The target is an ASCH domain-containing protein from Betaproteobacteria, possibly one domain of it: MSWKLALPLWIRRLTLGTARYRWERVEDTPDEPAPGVIYLIGDGPEAWSAAMVCPCGCEALVSLSLIPTDRPRWKASVSPAGEISLHPSVWRKRGCRSHYSVVRGKIVWARGRARAPD

The starting binder is a nanobody: DVQLVESGGGLVQAGGSLRLSCAASGFTFRTRYMYWGRQAPGKGREWVSGINNDGLDTAYASSVKGRFTISRDNAKNTLYLQMNNLKPEDTALYYCVKDRYNGNIRNIRDEFAEYWGQGTQVTVSS

Predicted complex (target, then binder):
């Protein structure tokens, strides 16, 4: 468990950025969310939120609204093969400022990620 | 059991300041969006401010923007509202809210506002 916390950031980024992400339906965000998993959160047939540990290795928990009337708002889709996609891209405007899409279970990094403020 | 306990309210002159606290327990605070709401006498509940789980994103109602600052300390499971330049129209019962789904820091949805506290009274005299 803790080996990932002891590894250099660039190794964690490589591991998480190249993994094929899986998904789980849950009623609530786990107390200890696992890296490499996209949690679809809701207590009925529809999920209202998606959560994932940031694929950049910064360990932040990213939450994305799936509620149709929210702005910003995301859609989650799962292929017949069980591969999850999220649309549109995720762009953190603060913190690590990572910018990526999730396409059929894979992280697709935007070119030049959000530039450092300096 | 989820508990949200607000404190820090009181009687203050217009132009004064107060700092509200909300002690949270019974859930994993650091994963949740949190909100401040208020209810003035004879009026409905009003969203005041929201903050995301790591505290990096904040939002405010236009009536308080520039005067109020929401913050959180995830190590202490505590949410804060610093209120400066208080006005008589800020008089209300202030309460913190736990969002069920981490949907949107810019609005409390009644159907998704899962728990709220008893509140702490803020009274601003002219």
């Amino acid at each position: 468990m803790s080996w990932k916390l002891a590894l250099p950031l660039w190794i964690r980024r490589l591991t998480l950025g190249t993994a094929r992400y899986r998904w789980e339906r849950v009623e609530d965000t786990p107390d200890e969310p696992a890296p490499g998993v996209i949690y679809l959160i809701g207590d009925g047939p529809e999920a209202w939120s998606a959560a994932m540990v940031c694929p950049c290795g910064c360990e932040a928990l990213v939450s994305l609204s799936l509620i149709p009337t929210d702005r910003p708002r995301w859609k989650a889709s799962v292929s017949p093969a069980g591969e999850i996609s999220l649309h549109p891209s995720v762009w953190r405007k603060r913190g690590c400022r990572s910018h990526y899409s999730v396409v059929r279970g894979k992280i697709v990094w935007a070119r030049g990620r959000a530039r450092a403020p300096d | 059991d989820v508990q949200l306990v607000e404190s820090g309210g009181g009687l203050v002159q217009a132009g004064g300041s107060l700092r509200l606290s909300c002690a949270a327990s019974g859930f994993t605070f650091r994963t949740r969006y949190m909100y401040w709401g208020r209810q003035a006498p004879g009026k409905g509940r009003e969203w005041v401010s929201g903050i995301n789980n790591d505290g990096l994103d904040t939002a405010y109602a236009s009536s308080v923007k520039g005067r109020f600052t929401i913050s959180r300390d995830n190590a202490k499971n505590t949410l804060y509202l610093q209120m400066n330049n208080l006005k008589p129209e800020d008089t209300a019962l202030y309460y913190c809210v736990k969002d069920r789904y981490n949907g949107n820091i810019r609005n409390i949805r009644d159907e998704f506002a899962e728990y709220w506290g008893q509140g702490t009274q803020v009274t601003v005299s002219s």

The site centres on target strands bearing Ile41, Trp48 and Ser63. Around them lie loops with the acidic Asp28, Asp31, Glu32 and Asp70, the hydrophobic Ile67, and the basic Arg92 and Arg94. Residues are numbered sequentially along each chain, not by an antibody scheme. Every structure and binding effect here is a prediction, and nothing has been measured.

What happens on changing the binder's arginine 109 to serine? This CDR3 arginine lies against the target's Ile67, hydrogen-bonds to Thr69 and forms a salt bridge with Asp70. The mutant ranks worse than the starting design. Serine keeps no steady contact, probably because it has neither the reach nor the charge.

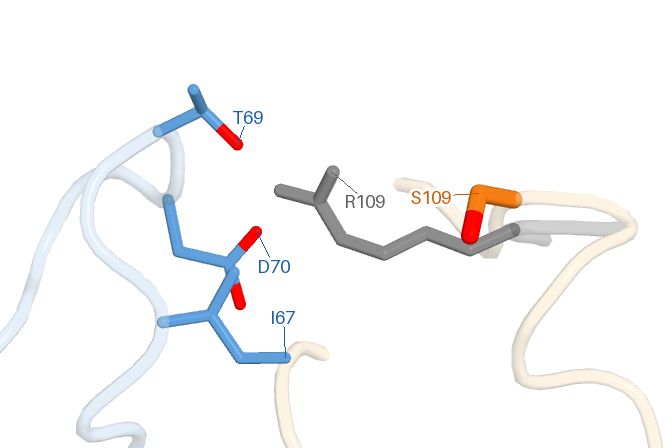
Arginine 109 to serine near target Ile67, Thr69 and Asp70, with the old side chain gray, the new one orange and the target blue. These views use one predicted model apiece and draw its polar contacts as dashes; the text goes by what most predictions agree on, which may be fewer bonds.

How about tyrosine 33 to arginine together with phenylalanine 112 to tyrosine? Tyr33, in CDR1, rests on the target's Ser63 and hydrogen-bonds to its backbone, while Phe112, in CDR3, sits against Trp48 and Ile67. This mutant is expected to be a far weaker binder. It cannot be placed reliably on the target, so there are no contacts to interpret, and neither replacement can be blamed alone.

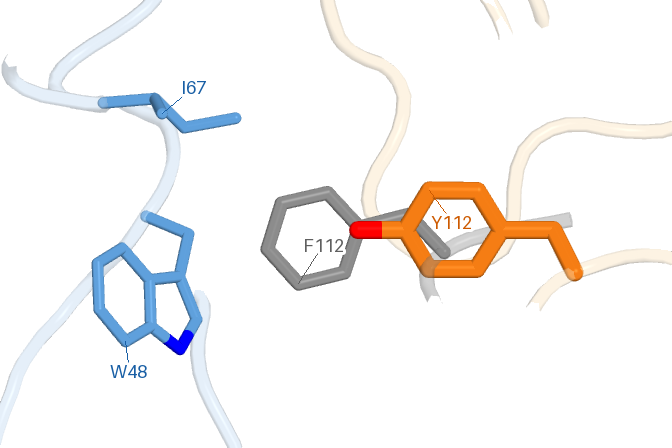
Phenylalanine 112 to tyrosine near target Trp48 and Ile67, with the mutant laid onto the earlier pose.

What does arginine 100 to leucine do? In CDR3, Arg100 pairs with the target's Asp43. The mutant ranks worse. Leucine only grazes Asp28, and the binder's Tyr101 also loses its hydrogen bond to Asp43. This acidic spot seems to suit a positive partner.

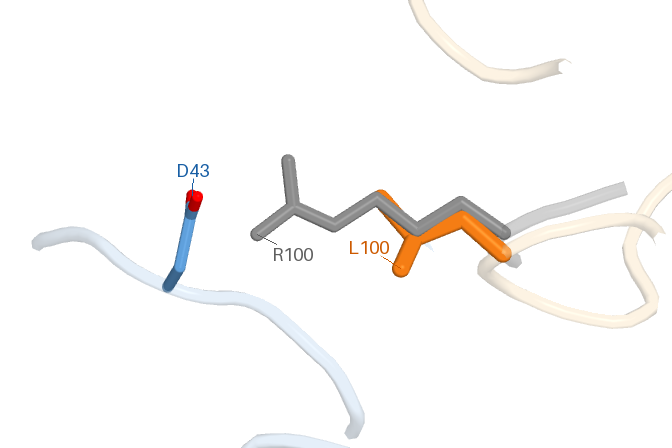
Arginine 100 to leucine beside target Asp43.

And leucine 56 to aspartate, in CDR2? Leu56 leans on the target's Arg94 and hydrogen-bonds to it through its own backbone. The ranking is about the same, so the starting design remains the current lead. Aspartate keeps both contacts but adds no salt bridge, and elsewhere binder Arg109 loses its pairing with Asp70.

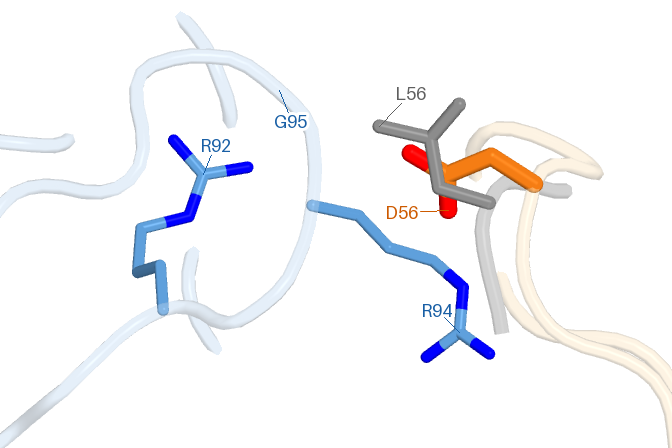
Leucine 56 to aspartate near target Arg92, Arg94 and Gly95.

What if that same Arg94 contact is changed by taking leucine 56 to tyrosine? A weaker binder is expected. Tyrosine keeps both interactions and also touches the target's Gly95, but the binder's Asp57 loses its salt bridge with Arg94. The ring may disturb that neighbouring pair.

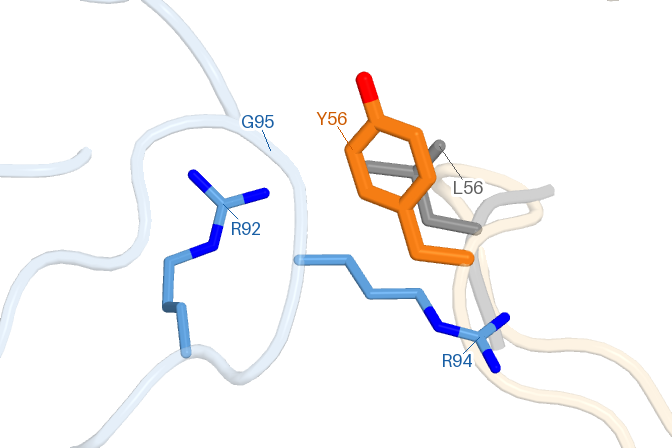
Leucine 56 to tyrosine near target Arg92, Arg94 and Gly95.

What comes of aspartate 54 to asparagine? This CDR2 residue forms a salt bridge with the target's Arg92. The mutant ranks worse. Asparagine rests on Ala60 instead, several CDR1 contacts rearrange, and Leu56 loses its hydrogen bond to Arg94. Since the two side chains are nearly the same shape, the charge is probably what matters.

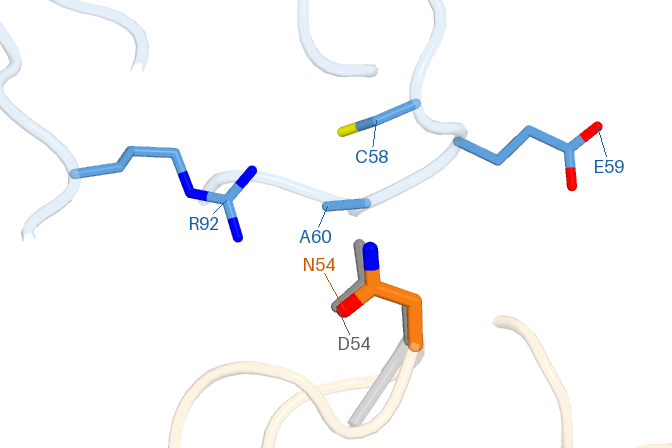
Aspartate 54 to asparagine near target Glu59, Ala60 and Arg92, with the old binder laid onto the new pose.

How does threonine 28 to tyrosine fare alongside leucine 56 to alanine? Thr28, in CDR1, touches and hydrogen-bonds to the target's Asp31, and Leu56 meets Arg94 as before. The pair is expected to make a weaker binder. Both new residues still touch their partners but lose the hydrogen bonds, and the binder's Arg30 loses its salt bridge with Glu32. Either replacement could contribute.

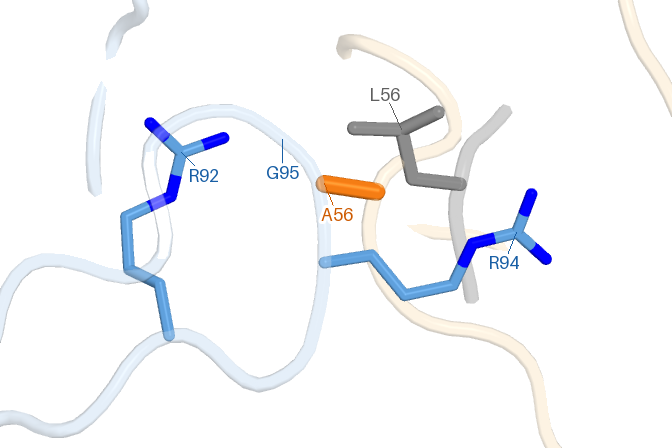
Leucine 56 to alanine in the double mutant, near target Arg92, Arg94 and Gly95.

What about leucine 56 to alanine alone, at that Arg94 contact? It ranks worse. Alanine merely brushes the target's Arg92, Arg94 and Gly95. With aspartate tolerated and tyrosine disfavored, a medium-sized side chain appears to fit best. The cost of Tyr28 by itself remains unknown.

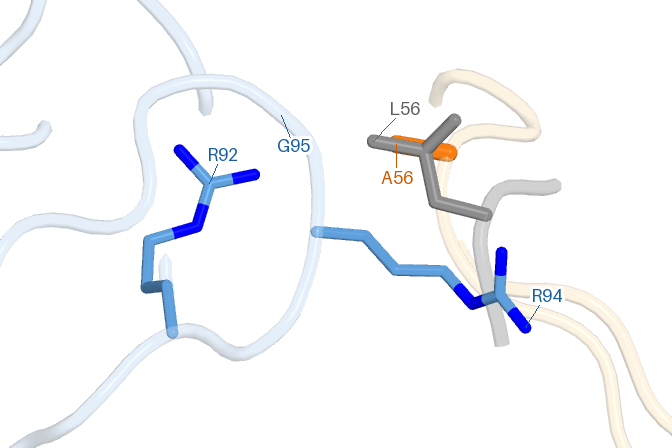
Leucine 56 to alanine alone, near target Arg92, Arg94 and Gly95.

Where does tyrosine 101 to methionine take us? This CDR3 ring covers the target's Ile41, Gly42 and Trp48, with hydrogen bonds to Asp43 and, through its backbone, to Ser49. The mutant is expected to be a weaker binder. Methionine retains only the Trp48 and Ser49 contacts, and the adjacent Asn102 lets go of the target's Ser63. A flexible chain seems a poor substitute for a broad ring with a hydroxyl.

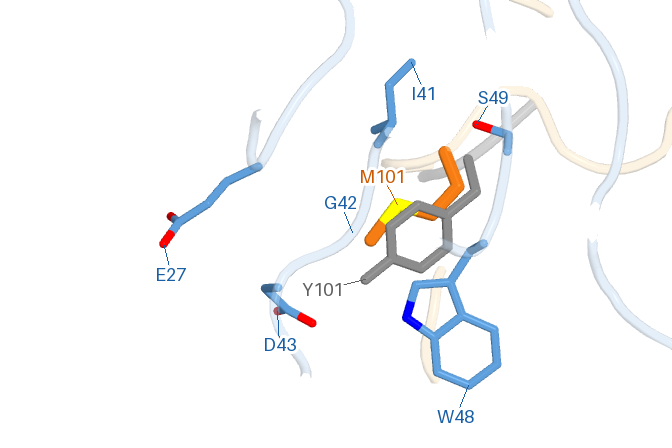
Tyrosine 101 to methionine near target Ile41, Gly42, Asp43, Trp48 and Ser49.

What follows from glycine 103 to isoleucine with isoleucine 108 to leucine, both in CDR3? Gly103 only skims the target's Ser65 and Asp70, and Ile108 has no lasting contact. This mutant ranks better and becomes the current lead, carrying both replacements forward. Ile103 nestles against Trp48, Ser65 and Ile67, while Leu108 stays clear of the target and Asn102 loses its hold on Ser63. Covering hydrophobic surface is a plausible explanation, though neither replacement is tested alone.

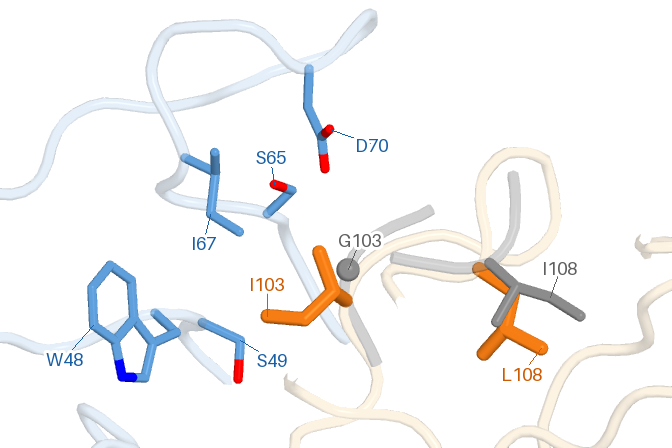
Glycine 103 to isoleucine and isoleucine 108 to leucine, with target Trp48, Ser65 and Ile67.

On this background, what does tyrosine 101 to threonine do? The tyrosine still covers the target's Ile41, Gly42 and Trp48 and bonds to Ser49. The mutant ranks worse than the current lead. Threonine reaches only Trp48, and the binder's Ile103 loses its own contact there. Despite new contacts from Arg100 and Asn102, threonine is probably too small to stand in for the ring.

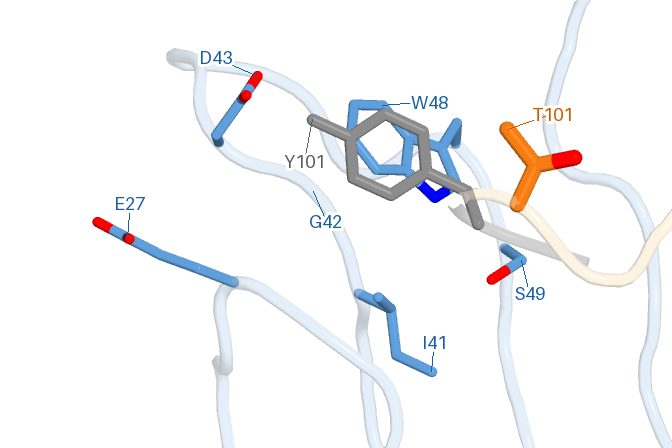
Tyrosine 101 to threonine near target Ile41, Gly42, Trp48 and Ser49.

And phenylalanine 112 to valine, where the ring meets the target's Trp48 and Ile67? Predicted binding is about unchanged, and the current lead stays. Valine keeps Trp48 but loses Ile67, while the binder's Arg100 gains contacts with Asp28 and Thr29. Those gains may offset the loss, or Ile103 may already cover enough of the patch.

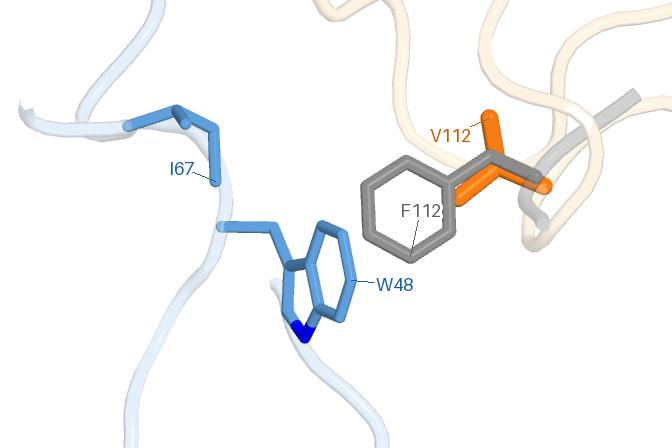
Phenylalanine 112 to valine near target Trp48 and Ile67.

How do leucine 56 to phenylalanine and tyrosine 101 to histidine behave together? In the current lead, Leu56 makes its backbone bond to the target's Arg94, and Tyr101 contacts Ile41, Gly42, Trp48 and Ser49. A weaker binder is expected. Phenylalanine keeps the backbone bond, but histidine holds only Trp48. That resembles the other losses at 101, although the ring at 56 may share the responsibility.

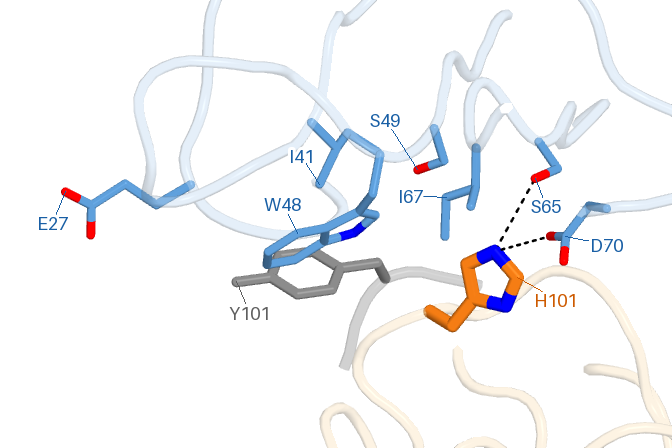
Tyrosine 101 to histidine near target Ile41, Trp48 and Ser49.

What about arginine 32 to lysine, in CDR1? Arg32 forms a salt bridge with the target's Asp28. The mutant is expected to be a stronger binder and becomes the current lead. Lysine settles against Thr29, the binder's Arg100 takes over the pairing with Asp28, and Asn102 regains a hydrogen bond to Ser63. The benefit may be indirect, with the slimmer lysine leaving CDR3 more room.

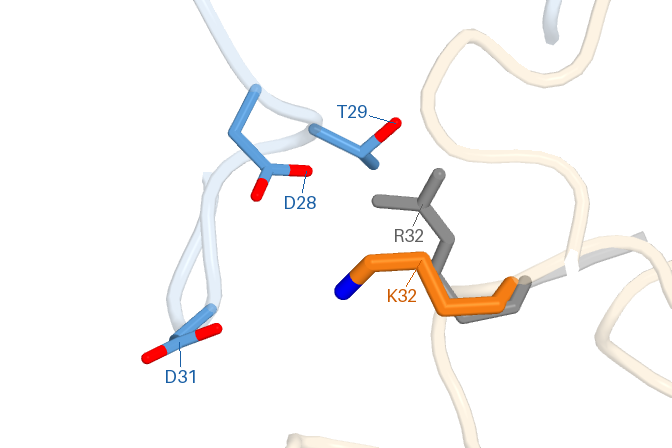
Arginine 32 to lysine near target Asp28, Thr29 and Asp31.

What happens with aspartate 99 to threonine, at a CDR3 position with no steady target contact? The mutant ranks better and is kept as the current lead. Threonine makes no steady contact either, but other residues shift. Asn102 gains contacts with the target's Ser49 and Ser63, and Asn104 bonds to the backbone of Arg71, while Lys32, Tyr101 and Ile103 each lose a contact. The loop may adopt a more suitable shape, though the contacts do not settle the cause.

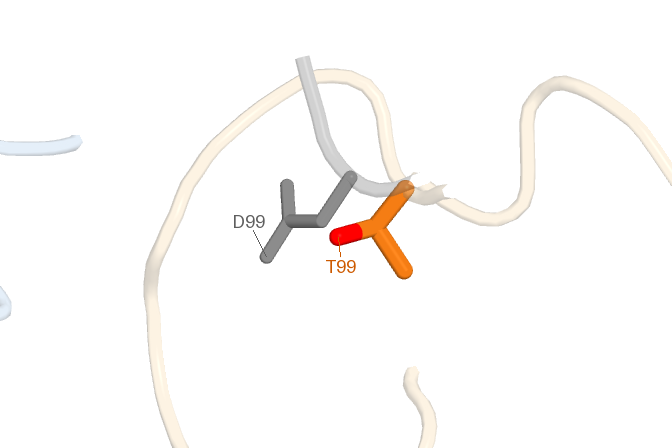
Aspartate 99 to threonine, with no target residue close enough to be drawn.

And threonine 31 to isoleucine? This CDR1 residue rests on the target's Leu61. The ranking is essentially level, so the threonine stays. Isoleucine touches Thr29 as well as Leu61, but the binder's Thr28 stops packing against Asp31, perhaps an even trade.

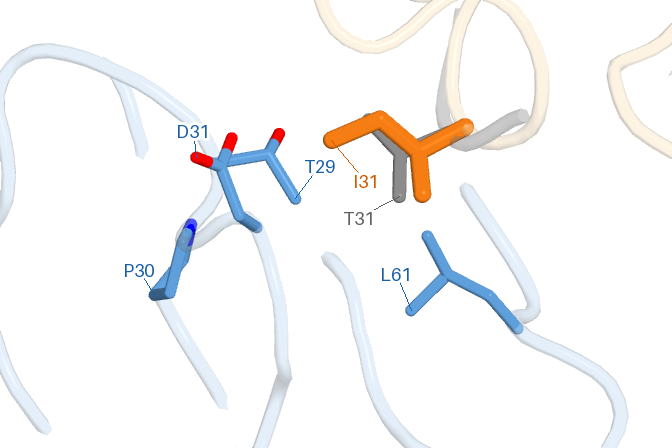
Threonine 31 to isoleucine near target Thr29, Asp31 and Leu61.

The best design overall combines arginine 32 to lysine, aspartate 99 to threonine, glycine 103 to isoleucine and isoleucine 108 to leucine. It ranks far better than the start, and its interface is predicted with confidence: DVQLVESGGGLVQAGGSLRLSCAASGFTFRTKYMYWGRQAPGKGREWVSGINNDGLDTAYASSVKGRFTISRDNAKNTLYLQMNNLKPEDTALYYCVKTRYNINIRNLRDEFAEYWGQGTQVTVSS

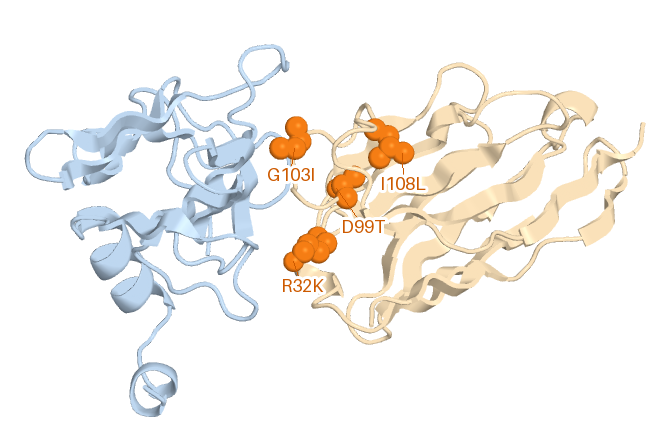
The final complex, with the target pale blue, the binder pale orange and the changed side chains as orange spheres.

What, then, does this target want? The predictions favor hydrophobic cover over its Ile41, Trp48 and Ile67, supplied by the binder's Tyr101, Ile103 and Phe112, with valine tolerated at 112. Around that centre they favor matched charges: binder Arg100 with Asp43, Arg109 with Asp70, and Asp54 with Arg92. Binder Thr28 and Arg30 hold the target's acidic Asp31 and Glu32, while Tyr33 and Asn102 meet Ser63. Lysine at 32 and threonine at 99 are preferred even without steady contacts of their own in the final model.

The predictions argue against neutralizing binder positions 54, 100 or 109, giving up the tyrosine at 101, putting a very small or aromatic residue at 56, and combining Arg33 with Tyr112.